Redesigning a minibinder against a DUF86 domain-containing protein

The target is a DUF86 domain-containing protein from Pseudomonadota: MPSRPPRHDPADCLTDIIDNAERIERYLAGMDRAAFEADGRTRDAVERCVERVCEAVHRLGDRAEALMPGDPWGDIRGTGNRLRHAYDRVDPDVIWAAARHEVPALAADARRALERLEDSDSDGG

The starting minibinder is: SLEARLAALKAKRKELKELIVIFTQAYIQAEAEARENGLLNSPGPVAQREIKAHMIDFLKWDLRKTRKEIKEVKAQIAEERARQ

Folding the sequences together gives this model.
């Protein structure tokens, strides 16, 4: 197929961000940075979720800044690509900071954006 | 509770400050190693440093936001206590 439309439904992209952020939160429950660094299985699972968040932001494209204004998310897509293509082992501190702090902040903004979209769709209701 | 939220925000502030130091030191060390090995501008080492630089920028932004939230929650606690 010479052309495949990009996935442009912003609600689906925002939902993917939120779902993966919630999964990360469950994986990290009760875990500090030292425990995370020592747990390769949890680290691999969390890294995969971070990559899915980055891919969802990539699918939003230029609309990410419009949907989530005031955020530093403009190049998180590039970060996800670097994570996928970093053939050397990625520093566990990078994954920890992204999973514990960056993704939750992005998910909070994604929730607000999704609420705004749903309010526009359901202004009668 | 507002008190529980304030405690969580203060814990987050502490970790953000620690992570900023960690990534700043890691960036400086990675740059020094790349320079020593003649790889300062090689794509792999550059990409690794760029990830750390991005994280420093985000953590500083998050720290500013967290500091604002702490002030807001403290004000809310003061308002609730004034209504008692």
């Amino acid at each position: 197929m010479p052309s495949r439309p990009p996935r442009h439904d912003p609600a689906d992209c925002l939902t993917d961000i939120i779902d993966n952020a919630e999964r990360i939160e469950r994986y990290l429950a009760g875990m500090d940075r030292a425990a995370f660094e020592a747990d390769g299985r949890t680290r691999d699972a969390v890294e995969r979720c971070v990559e899915r968040v980055c891919e969802a932001v990539h699918r939003l494209g230029d609309r990410a800044e419009a949907l989530m204004p005031g955020d530093p998310w403009g190049d998180i897509r590039g970060t996800g690509n670097r994570l996928r293509h970093a053939y050397d082992r990625v520093d566990p501190d990078v994954i920890w900071a992204a999973a514990r702090h960056e993704v939750p902040a992005l998910a909070a903004d994604a929730r607000r954006a999704l609420e705004r979209l749903e309010d526009s769709d359901s202004d009668g209701g | 509770s507002l008190e529980a939220r304030l405690a969580a925000l203060k814990a987050k502030r502490k970790e953000l400050k620690e992570l900023i130091v960690i990534f700043t030191q890691a960036y400086i060390q990675a740059e020094a190693e790349a320079r020593e090995n003649g790889l300062l501008n090689s794509p792999g080492p550059v990409a690794q440093r760029e990830i750390k630089a991005h994280m420093i920028d985000f953590l500083k932004w998050d720290l500013r936001k967290t500091r604002k939230e702490i002030k807001e929650v403290k004000a809310q606690i003061a308002e609730e206590r004034a209504r008692q």

All structures and outcomes here are computed rather than measured, so real binding may differ.

Round 1. In the K65S variant, predicted binding is much weaker than in the starting design. Lys65, on the binder's second helix, has no lasting contact with the target, yet with serine the binder cannot be placed reliably. The contacts do not explain this, though serine may favor the helix less. The starting design remains the current lead.

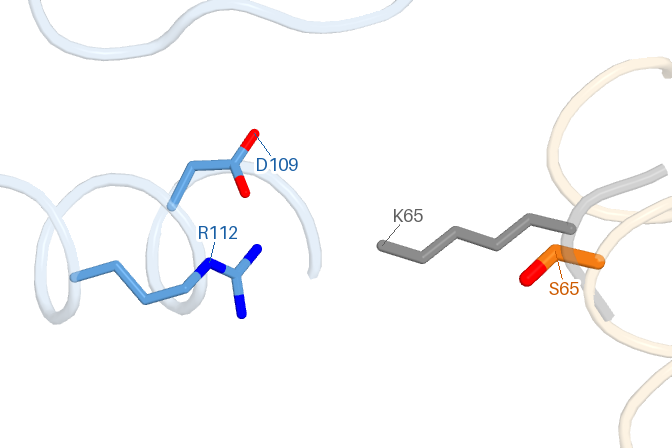
K65S with target Asp109 and Arg112, showing the old side chain in gray, the new one in orange and target residues in blue. Throughout, dashed lines are the polar contacts of just the one model drawn; the text follows the consensus of the predictions, so the two can differ.

Round 2. For L19V/F23Y, the predicted effect is strongly unfavorable. On the binder's first helix, Leu19 rests against target Trp96, and Phe23 covers target Asp93, Val94 and Ala97. The variant has no dependable binding position. Valine's shorter reach or tyrosine's added hydroxyl could be responsible, and neither replacement is kept.

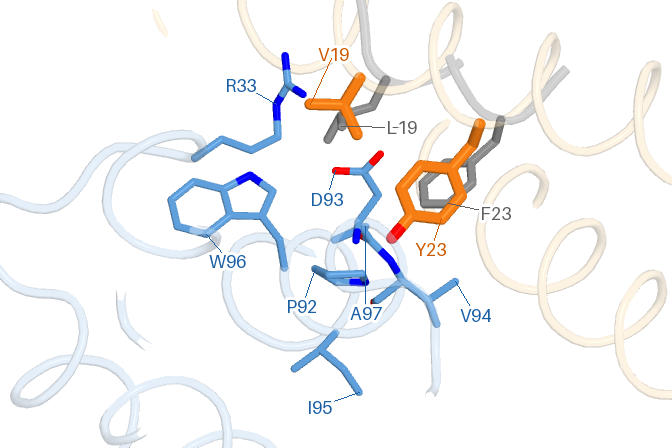
L19V/F23Y overlaid on the earlier design, with target residues including Asp93, Val94, Trp96 and Ala97.

Round 3. Next is F23K/D62Y, whose modelled binding is far weaker than the current lead's. Binder Asp62 only grazes target His101, whereas binder Phe23 lies on a partly nonpolar patch. No clear complex emerges, and the pair is dropped. Lysine may be a poor partner for target Val94 and Ala97, but the tyrosine could also contribute.

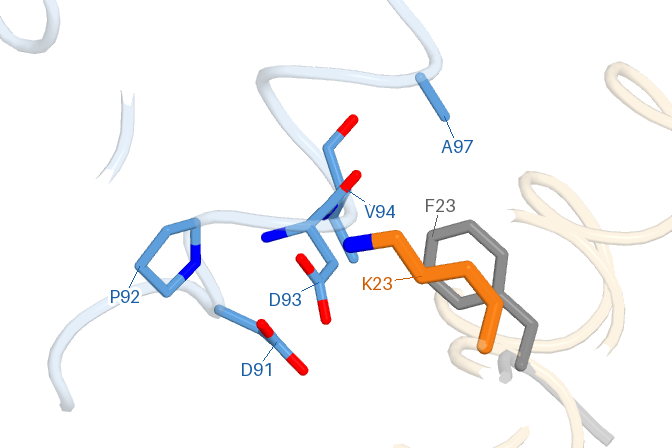
F23K overlaid on the earlier design, with target residues including Asp93, Val94 and Ala97.

Round 4. With L19F, binding is expected to be weaker than in the current lead. The binder's new phenylalanine still meets target Trp96 and also reaches target Arg33. Touching more of the target need not help: a rigid ring may fit this space less comfortably than leucine, which stays.

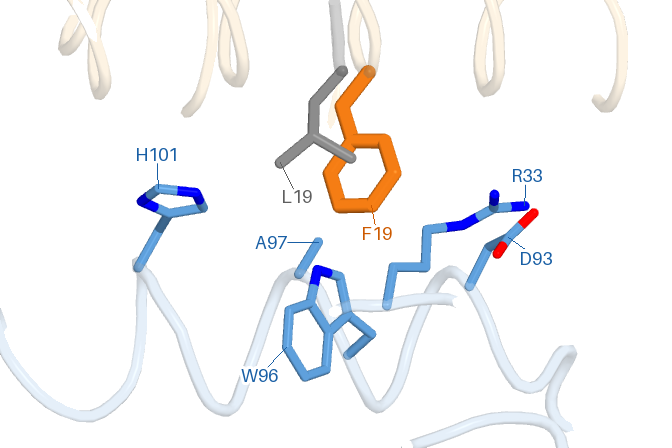
L19F with target Arg33, Asp93, Trp96, Ala97 and His101.

Round 5. For F23L/M55F, the computed effect is about neutral. Binder Leu23 keeps target Asp93 and Val94 but loses Ala97. On the second helix, binder Met55 touches target Ala97 and Ala98, and phenylalanine extends this to Thr79, Val94 and Glu102. Binder Leu19 and Leu59 now reach target Ala97, and binder Ile22 meets target Asp93. The smaller and larger side chains may offset each other, and the current lead is unchanged.

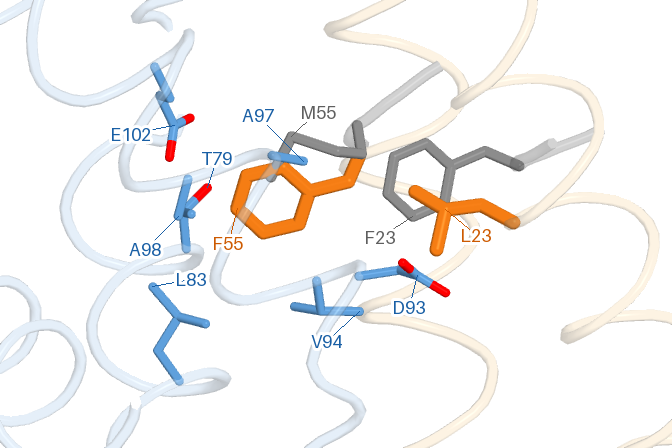
F23L/M55F with target residues including Thr79, Val94, Ala97 and Glu102.

Round 6. Next comes I51T, with predicted binding on par with the current lead's. Binder position 51, on the second helix, sits against target Arg82 and Val94 with either side chain. Threonine branches as isoleucine does, which may preserve enough of the shape. Isoleucine is retained.

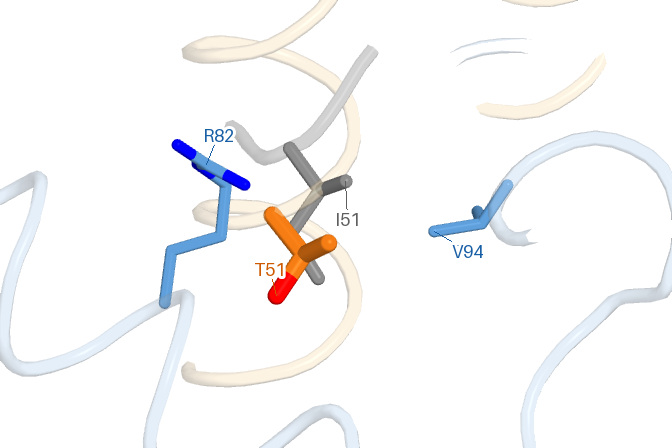
I51T with target Arg82 and Val94.

Round 7. In the L19Y variant, modelled binding is much weaker than in the current lead. Binder Tyr19 keeps target Trp96 and both touches and hydrogen-bonds to target Arg33. Binder Glu15 gains a salt bridge to target Arg100 but loses its hydrogen bond to His101. Together with L19F, this suggests that aromatic bulk fits poorly here, and leucine again stays.

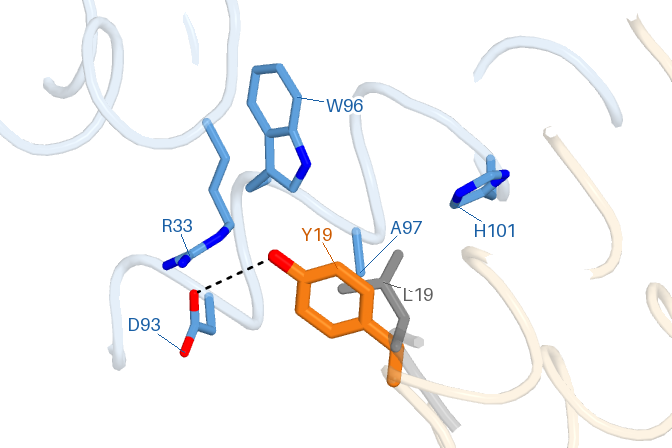
L19Y with target Arg33, Asp93, Trp96, Ala97 and His101.

Round 8. For Q25E, the predicted effect is favorable. Neither glutamine nor glutamate at this site on the binder's first helix makes a persistent target contact, so the contacts offer no explanation. The added negative charge might act indirectly, on the helix or on overall electrostatics. This variant becomes the current lead.

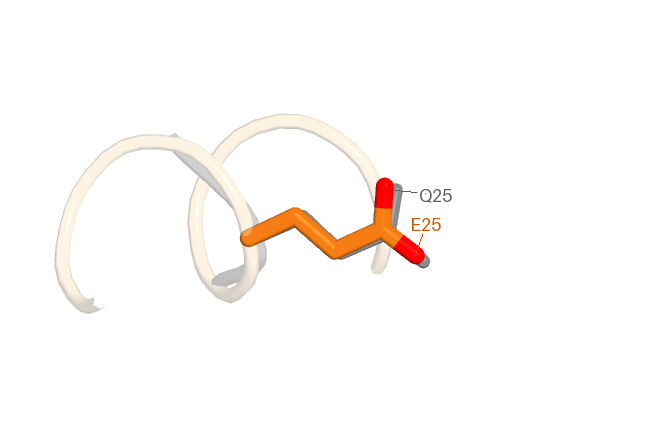
Q25E, with no target residue near enough to be drawn.

Round 9. The next variant is H54Y/F58S, and its computed binding is far weaker than the current lead's. On the binder's second helix, His54 hydrogen-bonds to target Glu102, while Phe58 nestles among target Pro72, His101, Glu102 and Ala105. The variant's placement is unreliable, and it is discarded. Serine probably leaves the ring's space unfilled, though tyrosine could also crowd its surroundings.

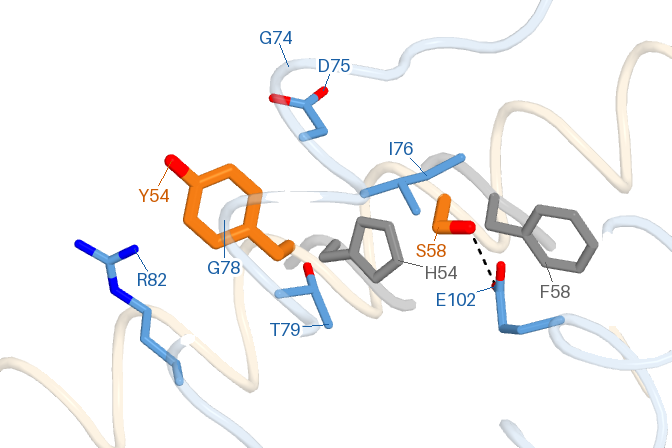
H54Y/F58S with target residues including Asp75, Thr79, Arg82 and Glu102.

Round 10. With E15Y/F23R, binding is predicted to be much weaker than in the current lead. Binder Glu15 hydrogen-bonds to target Trp96 and His101, and binder Phe23 covers the patch around target Val94. Neither new side chain holds a contact, and the binder sits differently. Losing either the carboxylate or the nonpolar ring could account for this. Both replacements are dropped.

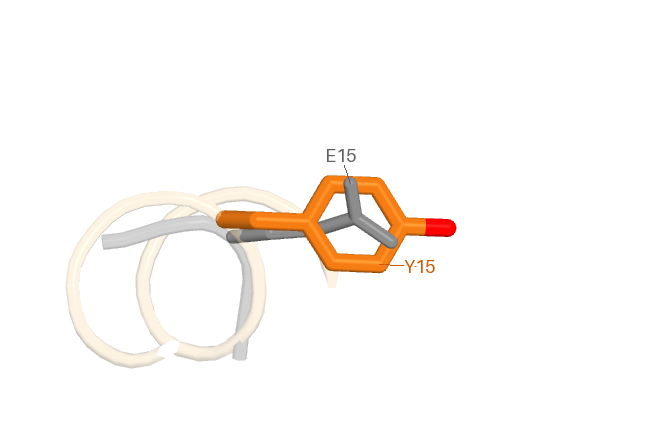
E15Y with the two binders superimposed and no target residue within drawing range.

Round 11. For F58Y, the expected effect is strongly unfavorable. Binder Tyr58 keeps target His101 and Glu102 and hydrogen-bonds to the His101 backbone, but loses Pro72 and Ala105. A new salt bridge from binder Glu15 to target Arg100 does not compensate, nor does contact between binder Trp61 and target Trp73. The hydroxyl seems to draw the ring away from its nonpolar neighbors. Phenylalanine stays.

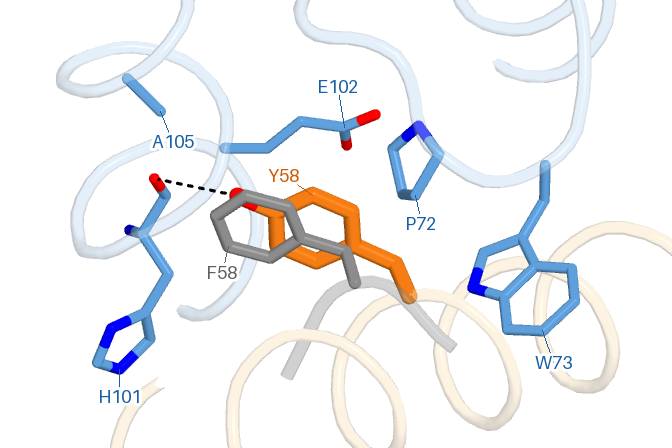
F58Y with target Pro72, Trp73, His101, Glu102 and Ala105.

Round 12. Next is E15D/F23L, whose predicted binding is stronger than the current lead's. Binder Asp15 touches target His101 but lacks glutamate's hydrogen bonds, and binder Leu23 keeps target Asp93 and Val94 without Ala97. Elsewhere, binder Ile22 meets target Asp93, binder Lys52 meets target Asp91, and binder Gln48 hydrogen-bonds to the backbone of target Asp88. Binder Phe58 loses target Ala105. The smaller side chains may let the binder settle toward the target's loop, although neither can be credited alone. Both are carried forward.

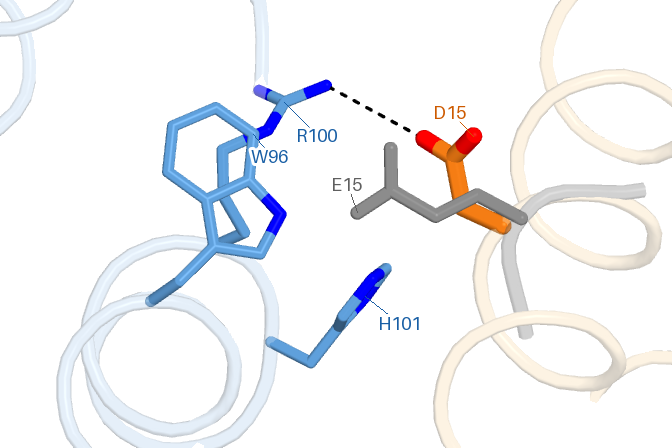
E15D with target Trp96, Arg100 and His101.

Round 13. In the K52N/F58H variant, computed binding is much weaker than in the current lead. Binder position 52 loses target Asp91, binder position 58 loses target Pro72, His101 and Glu102, and the binding arrangement changes. A more polar ring at 58 is a plausible cause, in line with F58Y, but removing a lysine beside an aspartate may matter too. Neither replacement is kept.

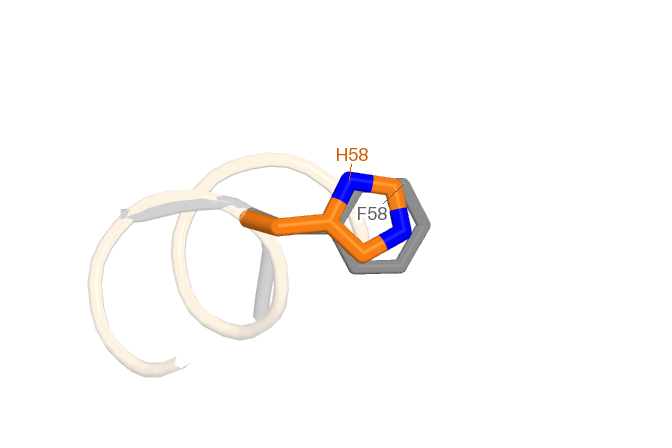
F58H with the two binders superimposed and no target residue near enough to show.

Round 14. For D15E/W61R, the modelled effect is favorable. Restored binder Glu15 hydrogen-bonds to target Trp96 and His101 and forms a salt bridge with Arg100. Where binder Trp61 only leans on target Asp71, arginine forms salt bridges with target Asp71 and Asp75. Binder His54 gains target Gly78 and hydrogen bonds to the Asp75 and Thr79 backbones, while binder Glu50 loses its salt bridge to target Arg82. Better charge pairing at either replaced site could explain the gain, and this variant becomes the current lead.

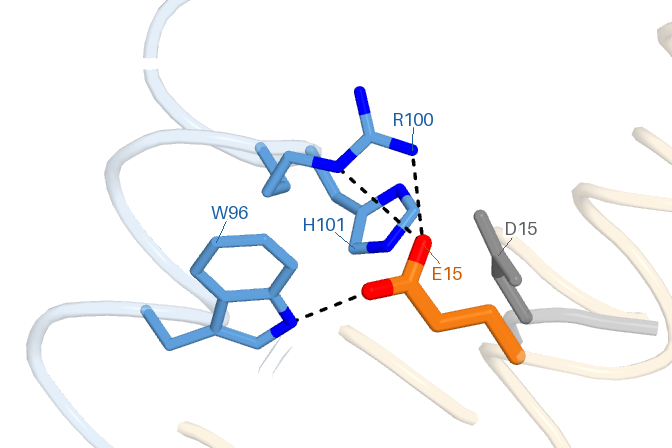
D15E with target Trp96, Arg100 and His101.

Round 15. Next comes L19Q/M55I, with binding expected to be far weaker than the current lead's. Binder Gln19 keeps target Trp96 but loses Ala97. Binder Met55 lies against target Ala97, Ala98 and Glu102, a surface that isoleucine only skims. Added polarity at 19, shorter reach at 55 or both may loosen the interface, and the pair is dropped.

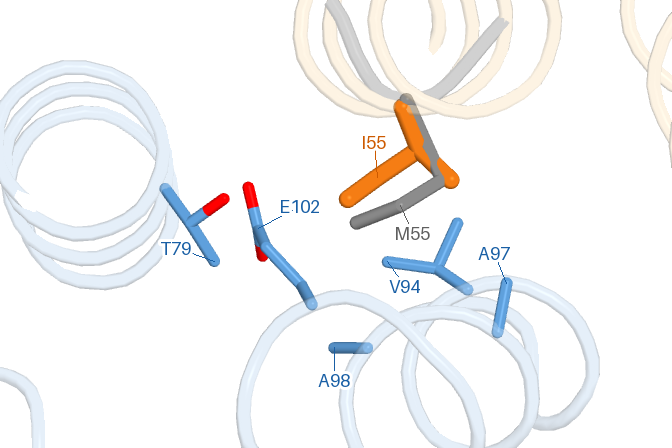
M55I with target Thr79, Val94, Ala97, Ala98 and Glu102.

Round 16. With E15R/L23Q, predicted binding is much weaker than in the current lead. The binder shifts, with its position 15 losing target Trp96, Arg100 and His101, and its position 23 losing target Asp93 and Val94. Arginine may be repelled by target Arg100, and glutamine may suit target Val94 poorly. The current lead stands.

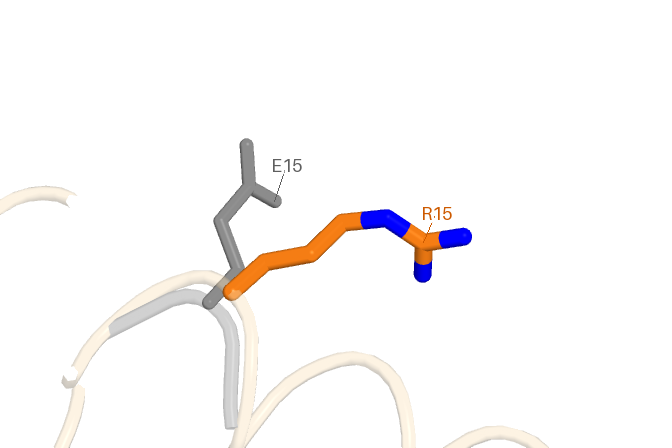
E15R with the two binders superimposed and no target residue close enough to draw.

The best design overall comes from round 14. It carries F23L/Q25E/W61R, has a confidently modelled interface and is predicted to bind much more strongly than the starting design.

Its sequence is: SLEARLAALKAKRKELKELIVILTEAYIQAEAEARENGLLNSPGPVAQREIKAHMIDFLKRDLRKTRKEIKEVKAQIAEERARQ

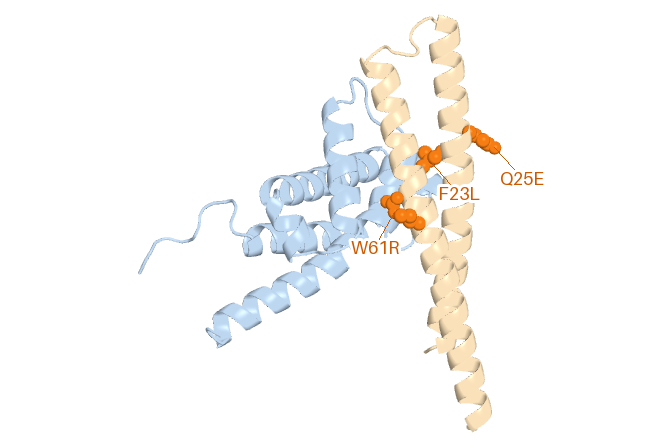
The whole final complex, with the target in pale blue, the binder in pale orange and the F23L/Q25E/W61R side chains as orange spheres.

The predictions favor a nonpolar center flanked by matched charges. In the center, binder Leu19 lies on target Trp96 and Ala97, binder Leu23 on target Asp93 and Val94, binder Met55 on target Ala97 and Ala98, and binder Phe58 on target His101 and Glu102. Binder position 51 accepts isoleucine or threonine, and 55 tolerates phenylalanine alongside Leu23.

Around this center, the favored binder places Glu15 by target Trp96, Arg100 and His101, His54 along the target's backbone, and Arg61 opposite target Asp71 and Asp75. Its Leu23 and Arg61 improve the prediction only as parts of tested pairs, while its Glu25 helps alone without steady contact.

The predictions argue against aromatic rings at binder position 19, tyrosine at 58 and serine at 65. Less certainly, since the evidence comes from pairs, they also disfavor polar or charged side chains at 19, 23 and 58, isoleucine at 55, and loss of the acidic group at 15.